Shaping a nanobody against a carboxymuconolactone decarboxylase family protein

The surface covered by the binder is a mostly helical stretch near the N-terminus of a Neobacillus carboxymuconolactone decarboxylase family protein, along with a patch from later in the chain. Leucines and alanines lie there among glutamates and lysines. All structures and outcomes here come from a computer model, so they are plausible but untested by experiment.

Target: METRYERGLKLLAEVVGLPAHRTKAKLDSFAPEAGIFLAEYFGDFYSRPQLDLKTREMVTLTALAATGKLPQLKVHLQAALNTGCTAEEIKEIMMQLILYTGFPTALNALDTVHEFFNEKENE

Starting nanobody: EVQLVESGGGLVQPGGSLRLSCAASGVTLDFVFMGWFRQAPGKGREFVATHFRIGNSDRTNYADSVKGRFTISRDNAGNSVYLQMNSLRAEDTAVYYCLFYGVDLGPKPEAYLYWGQGTQVTVSS

This is the structural model for those sequences.
């Protein structure tokens, strides 16, 4: 039987991939308990069967964009792609935010999406 | 110590083909991600192709610049990844690096990221 930590490590690696590795590596060097919590909490929620992984990432993108957590939004853009979201679906999520968050929040999210697609991965 | 060893690089004429190989030695892990990146002189490292697993699904992804010309594949039994490069162009000239990412669920569970040392690909007349 796997632990919460083992389950979380596997799900972080599969769902988020390289961006999660960088985030966890920083936490492990500076605040190692937060690195453990990151893996455990991620696994606690992403292992739940009520939503598939693609749907979970769409919800995650929405929450991060709506609350202005743009560095974490960028991390989860990769996860959204990994779970099967398309660039068009990601843009549509941010467009829909205009209705409920107003233009400035949605524009910040769209800028982050644009930057993400234009950047080269250096990992 | 774990090492990734690339092979198959070299000098080739435009329109030619090369097949790159990358193998992990020193450990056997369940790698969830195996990919290829490249770096031309004076430029940043650029994504080329990846093979990754999510749940029960294996998936591949390619940079737009190589779609239809390059094919990534993985050894079913081993920890090796391959990049078949066809219709090579001068713009493909770079050092090619493989990247493996996996989780070791042993006594001290941890995620591991390994880069290869690089293999030179030169496309020139």
């Amino acid at each position: 039987m796997e632990t919460r930590y083992e389950r979380g490590l596997k799900l972080l690696a599969e769902v988020v991939g390289l961006p999660a590795h960088r985030t966890k590596a920083k936490l492990d060097s500076f605040a190692p308990e937060a690195g453990i919590f990151l893996a455990e909490y991620f696994g606690d929620f992403y292992s739940r069967p009520q939503l598939d992984l693609k749907t979970r990432e769409m919800v995650t993108l929405t929450a991060l964009a709506a609350t202005g957590k743009l560095p974490q939004l960028k991390v989860h853009l990769q996860a959204a792609l990994n779970t099967g979201c398309t660039a068009e679906e990601i843009k549509e999520i941010m467009m829909q935010l205009i209705l409920y968050t107003g233009f400035p929040t949605a524009l910040n999210a769209l800028d982050t999406v644009h930057e993400f697609f234009n950047e080269k991965e250096n990992e | 110590e774990v090492q990734l060893v690339e092979s198959g690089g070299g000098l080739v004429q435009p329109g030619g083909s090369l097949r790159l190989s990358c193998a992990a030695s020193g450990v056997t892990l369940d790698f969830v991600f195996m990919g290829w990146f490249r770096q031309a002189p004076g430029k940043g490292r650029e994504f080329v192709a990846t093979h990754f697993r999510i749940g029960n699904s294996d998936r591949t992804n390619y940079a737009d610049s190589v779609k239809g010309r390059f094919t990534i594949s993985r050894d079913n039994a081993g920890n090796s990844v391959y990049l078949q490069m066809n219709s090579l162009r001068a713009e493909d000239t770079a050092v090619y690096y493989c990247l493996f990412y996996g989780v070791d669920l042993g006594p001290k569970p941890e995620a591991y990221l390994y880069w290869g040392q690089g293999t030179q690909v030169t496309v020139s007349s």

Numbering is sequential along each chain and follows no antibody scheme. Mutations are always in the nanobody, and each step is compared with the incumbent, the best design so far.

1. I54H in CDR2 with L113S in CDR3 scores far below the starting design. I54 rests against target E14, V15, L53 and T83, and L113 against target H21. With both replaced by polar residues, the model cannot place the binder reliably, perhaps because two hydrophobic supports are gone.

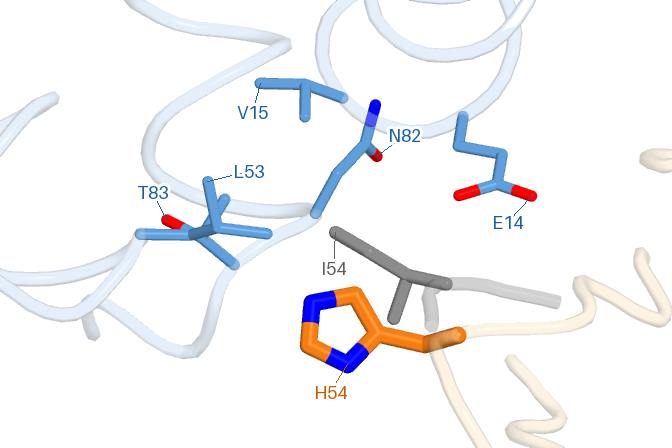
I54H overlaid on the earlier pose near target E14, V15, L53 and T83, with the old side chain gray, the new one orange and the target blue. Throughout, dashed lines are the polar contacts of just the one model drawn; the discussion ignores those that don't recur across predictions.

2. L99M and A111F, both in CDR3, leave predicted affinity about level. F111 reaches target L9, L12, A13, A20, H21 and K24, a patch that alanine hardly enters. However, M99 loosens the contact with target L18, L113 leaves target H21, and the backbone of binder G55 loses its hydrogen bond to target E14. Gains and losses may cancel, and the incumbent stays.

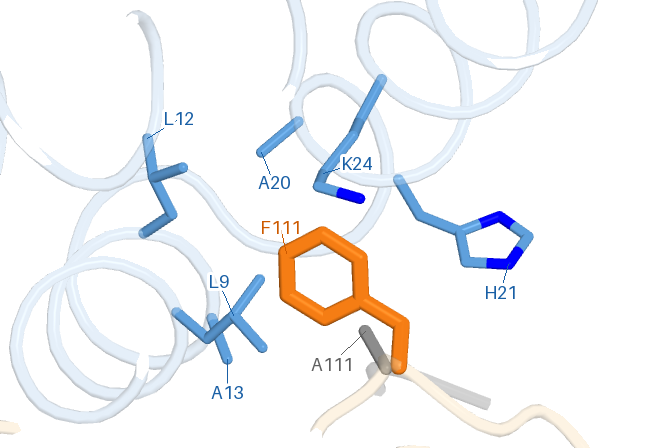
A111F beside target L9, L12, A13, A20, H21 and K24.

3. L105Y, K108Y and L113E, all in CDR3, are predicted to weaken binding sharply. L105 lies on target E6, while K108 has no regular partner. No dependable pose emerges, and putting a charge where L113 covers target H21 is one possible cause.

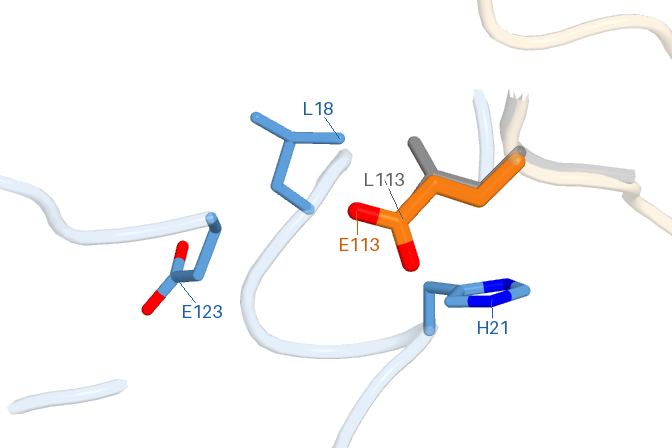
L113E overlaid on the earlier pose near target L18 and H21.

4. V32A in CDR1, with Y101R and P109G in CDR3, comes out far behind in the prediction. V32 meets target A13 and E14, Y101 spans target A13, G17, L18 and H21, and P109 sits on target Y5 and E6. The binder's placement becomes uncertain. Losing a broad aromatic face and a rigid proline could each contribute.

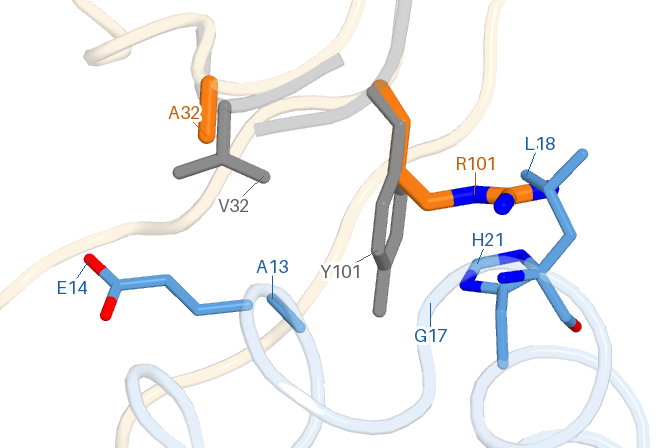
Y101R and V32A overlaid on the earlier pose near target A13, E14, L18 and H21.

5. With A111E and L113D, predicted affinity is much lower. The original residues lie by target L9 and H21, and the variant finds no clear pose. Carboxylates are costly to strip of water, which probably makes them a poor match for this largely nonpolar patch.

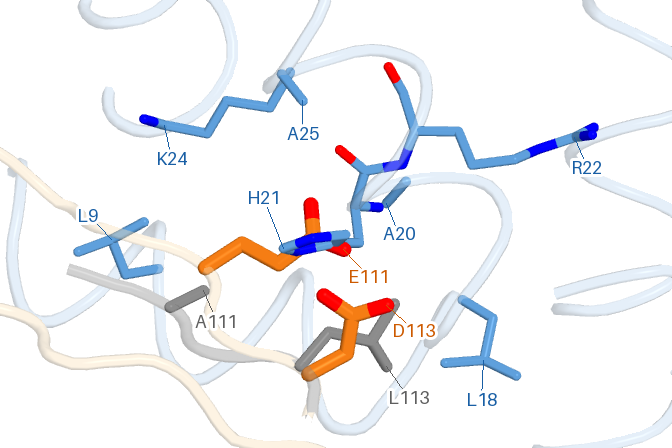
A111E and L113D overlaid on the earlier pose near target L9, H21 and K24.

6. V32A, A111L and Y112K score above the incumbent, and all three are carried forward. L111 fills space against target L9, A20, H21 and K24. A32 keeps valine's partners, while K112 gives up a faint contact with target H21. Binder Y101 gains a hydrogen bond to the target's G17 backbone, and binder E110 moves clear of the like-charged target D28. The leucine is a plausible contributor, though step 2 shows that more contact here does not guarantee a gain.

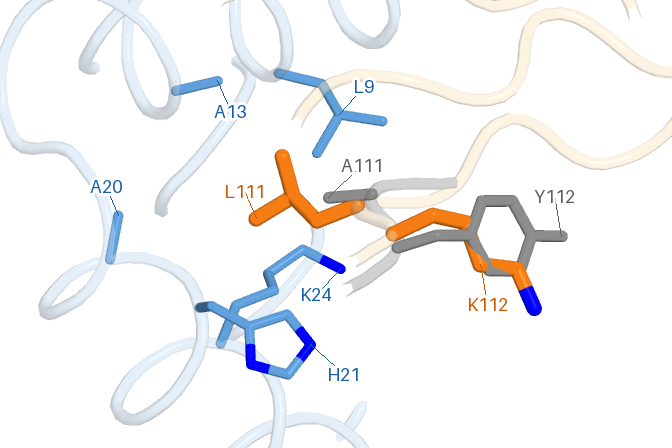
A111L and Y112K near target L9, A20, H21 and K24.

7. Y101N with L111R is predicted to weaken binding greatly. Asparagine is too small to reproduce tyrosine's cover of target A13, G17, L18 and H21, and arginine brings charge to the patch around target L9. Either could explain why the model settles on no pose.

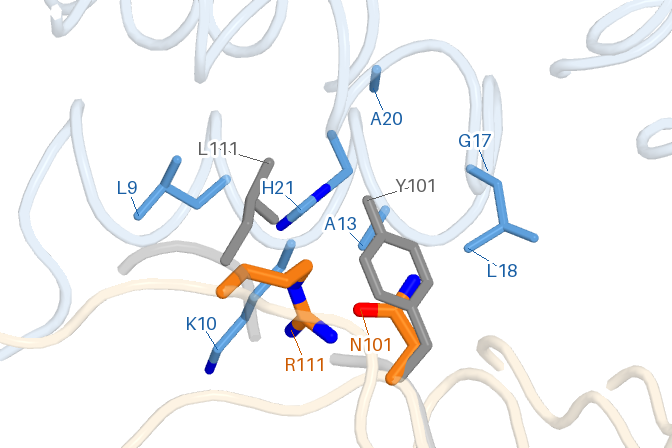
L111R and Y101N overlaid on the earlier pose near target L9, L18 and H21.

8. F52T in CDR2 and L105Y come out ahead in the prediction, forming the new incumbent. Like phenylalanine, T52 touches target N82, but it adds a hydrogen bond to the target's E14 backbone. Y105 only brushes target E6 and K10. Binder F31 now lies on target K10 and E14, while binder D30 loses both a salt bridge to the first and a repulsion from the second. The small polar residue at 52 may allow a better seating.

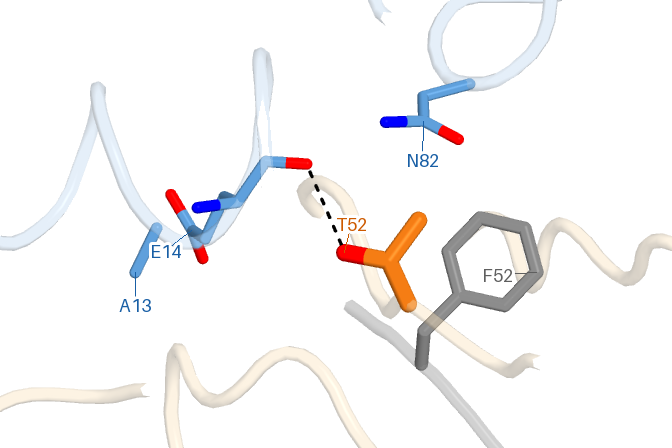
F52T beside target A13, E14 and N82.

9. R59F in CDR2, with L99F and Y105R, scores far below the incumbent. R59 lies against target N82, L99 against target L18, and Y105 lightly by target E6 and K10. The variant has no trustworthy pose. Phenylalanine may crowd position 99, and at 59 it removes a hydrogen-bond donor next to a polar partner.

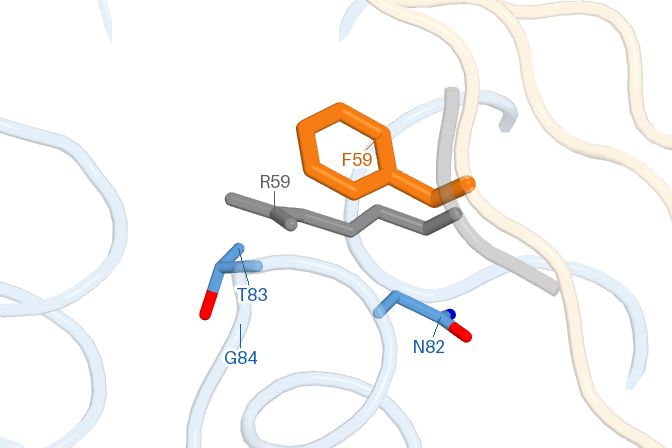
R59F overlaid on the earlier pose near target N82 and T83.

10. Predicted affinity is far lower with I54S, Y105H and L111S. At this point I54 contacts target E14 and T83, and L111 contacts target L9 and L12. Serine offers little nonpolar surface at either site, which may be why the pose becomes unreliable.

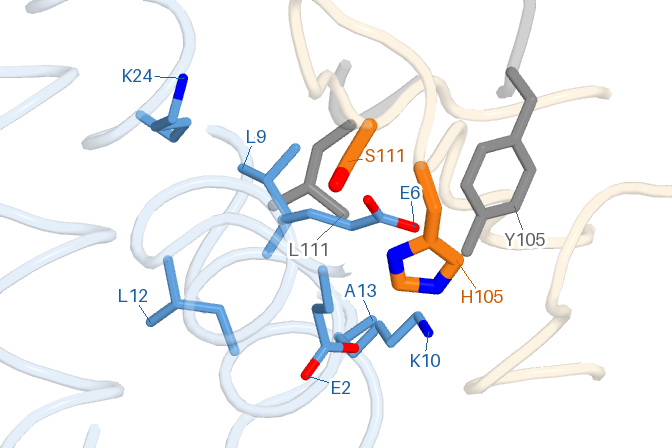
L111S and Y105H overlaid on the earlier pose near target E6, L9, K10 and L12.

11. I54V, Y105W and E110H come out well behind in the prediction. V54 still meets target E14, and W105 lies more fully on target E6 and K10. The clearest loss is at 110, where glutamate hydrogen-bonds to target Y5 and forms a salt bridge with target K24. Histidine merely grazes target L9. Those polar links may be worth more than relief from the nearby negative charge of target D28.

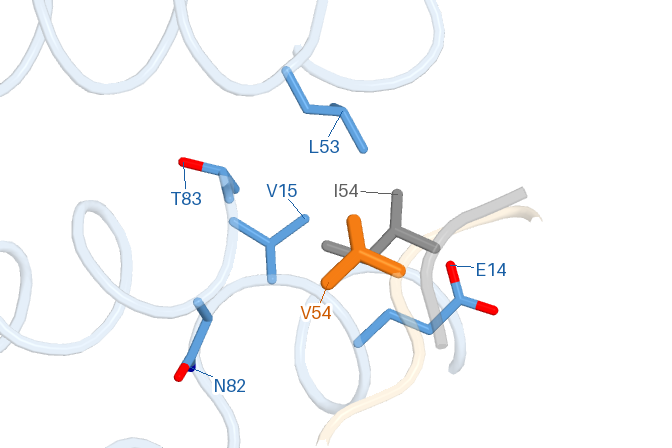
I54V beside target E14, V15, L53 and N82.

12. T52Y with Y105W is predicted to weaken binding substantially. Y52 hydrogen-bonds to target N82 but gives up threonine's bond to the target's E14 backbone, and W105 rests on target E6. Step 8 also favors the design without a ring at 52, but tryptophan at 105 is shared with step 11, so the cause remains open.

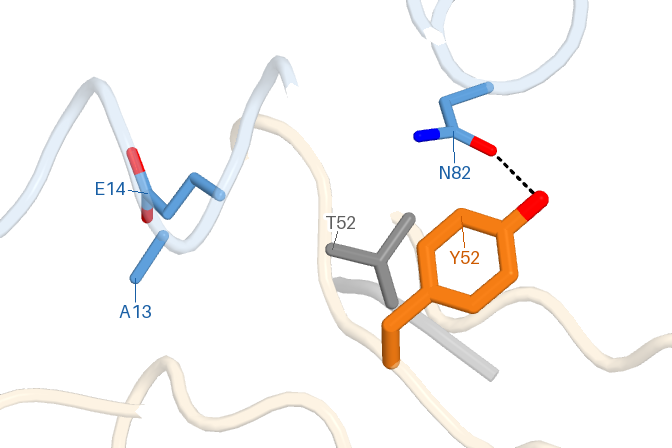
T52Y beside target A13, E14 and N82.

13. R53G in CDR2 with Y101F scores far below the incumbent. Position 53 hardly contacts target E14 either way, and F101 keeps tyrosine's partners while adding target A13. These local contacts do not explain the drop. Further off, binder E110 loses target Y5 and K24, as in step 11, suggesting that CDR3 sits differently.

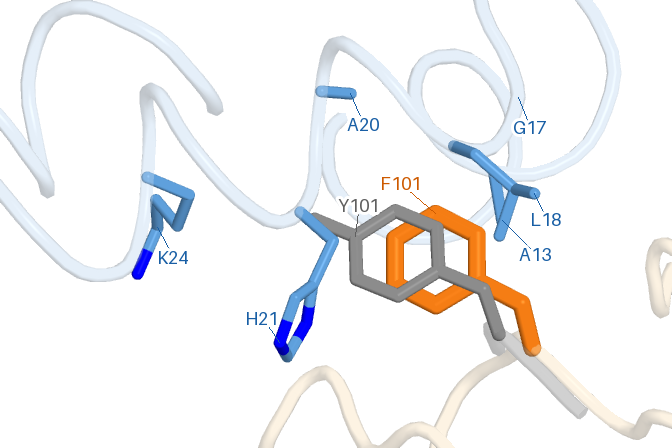
Y101F beside target A13, G17, L18, A20 and H21.

14. With F33I in CDR1, P109Y and L111G, predicted affinity is much lower. The original residues cover target G17 and L18, E6, and L9 and L12, respectively. The model is unsure where the variant sits. Glycine removes the side chain at 111, and losing proline may loosen the loop.

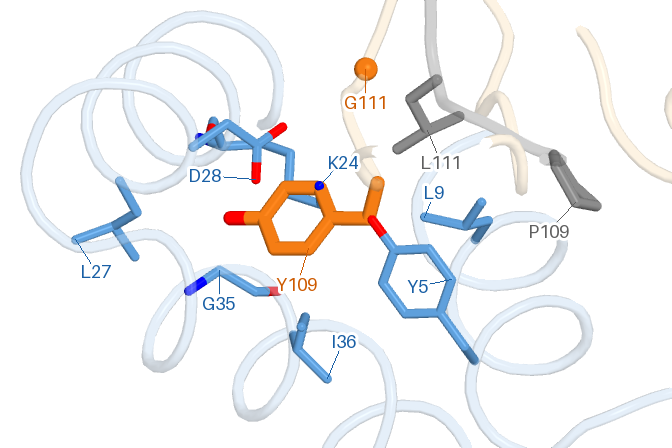
P109Y and L111G overlaid on the earlier pose near target Y5, L9 and K24.

15. F33I with P107G in CDR3 is predicted to strengthen binding, and both join the incumbent. I33 keeps target G17 but releases L18, and position 107 has no lasting contact before or after. CDR2 rearranges: S57 gains a hydrogen bond to target E14, I54 exchanges target T83 for A13, and T52 loses its bond to the target's backbone. The benefit may be indirect, and F33I is evidently tolerable without its partners from step 14.

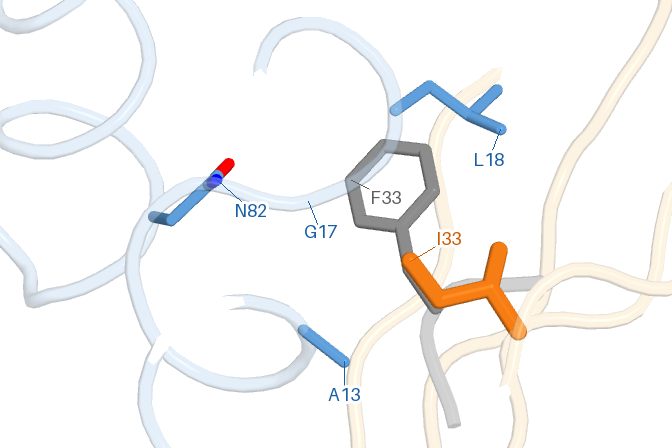
F33I near target A13, G17 and L18.

16. P109Y and E110M come out far behind in the prediction. P109 rests on target E6, and methionine cannot reproduce the hydrogen bond and salt bridge that E110 makes with target Y5 and K24. No convincing pose remains, consistent with this pair securing one end of the interface.

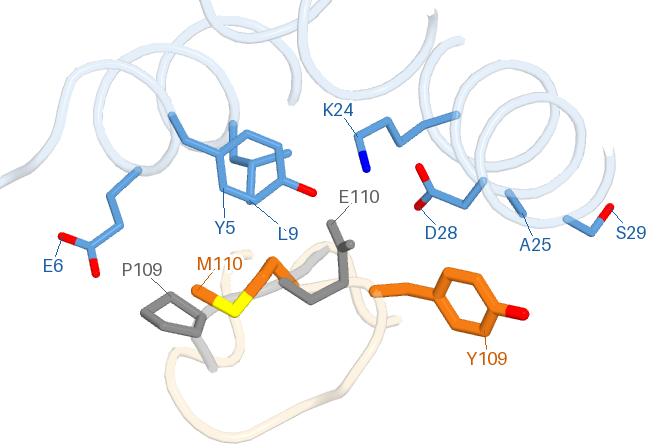
E110M and P109Y near target Y5, E6, K24 and D28.

17. I54R with L113Q scores far below the incumbent. I54 lies on target A13 and E14, and L113 on target H21. Arginine might in principle pair with that glutamate, yet the binder's position becomes doubtful. As in step 1, lost hydrophobic contact is a reasonable guess.

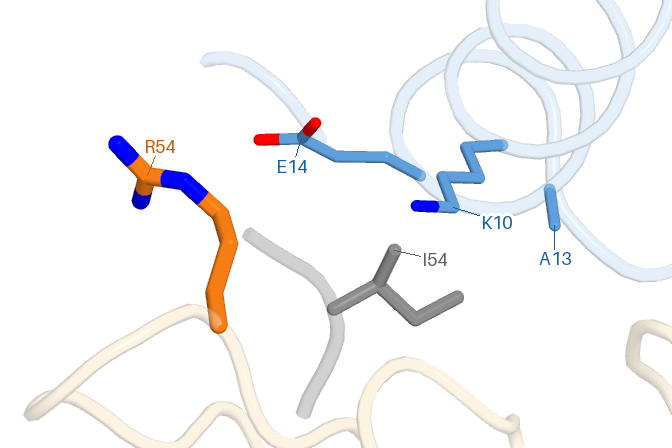
I54R overlaid on the earlier pose near target K10, A13 and E14.

18. I54Y and Y101T give a far lower predicted affinity, with no well-defined pose. Tyrosine may be too bulky beside target A13 and E14. Threonine is probably too short to cover target G17, L18 and H21, or to keep the hydrogen bond that Y101 makes to the H21 backbone.

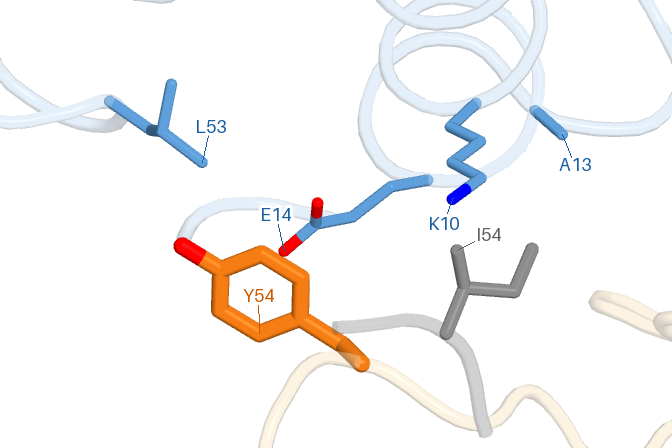
I54Y overlaid on the earlier pose near target K10, A13 and E14.

The best design is the incumbent from step 15, carrying V32A, F33I, F52T, L105Y, P107G, A111L and Y112K. It scores far above the start, and the model places it with confidence.

Final nanobody: EVQLVESGGGLVQPGGSLRLSCAASGVTLDFAIMGWFRQAPGKGREFVATHTRIGNSDRTNYADSVKGRFTISRDNAGNSVYLQMNSLRAEDTAVYYCLFYGVDYGGKPELKLYWGQGTQVTVSS

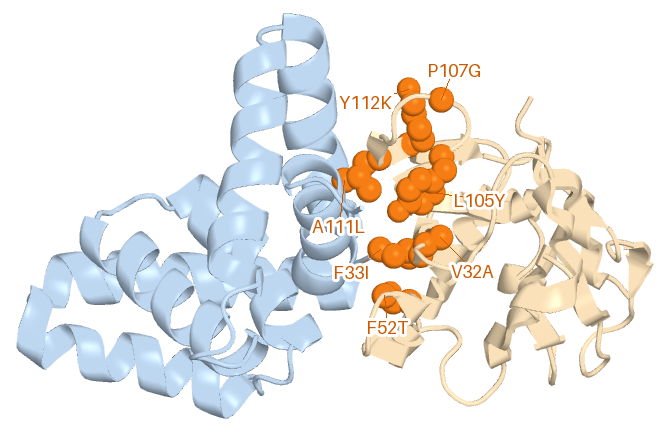
The final complex, with the target pale blue, the binder pale orange and the side chains that differ from the start as orange spheres.

The predictions favor a hydrophobic center, supplied largely by CDR3: L111 on target L9 and L12, L99 on target L18, L113 on target H21, and Y101 across target G17, L18 and H21. At one edge they favor P109 by target E6, and E110 bonded to target Y5 and K24. At the other they favor I54 on target A13 and E14, a small residue at 52, and the donors S57 and R59 bonding to the side chain and backbone of target E14.

They disfavor designs with charged or very small residues at 111, polar residues at 113, tryptophan at 105, or replacements for I54, Y101, P109 and E110. Because every step combines mutations, these preferences are inferred from recurring patterns, and none is established for a single residue alone.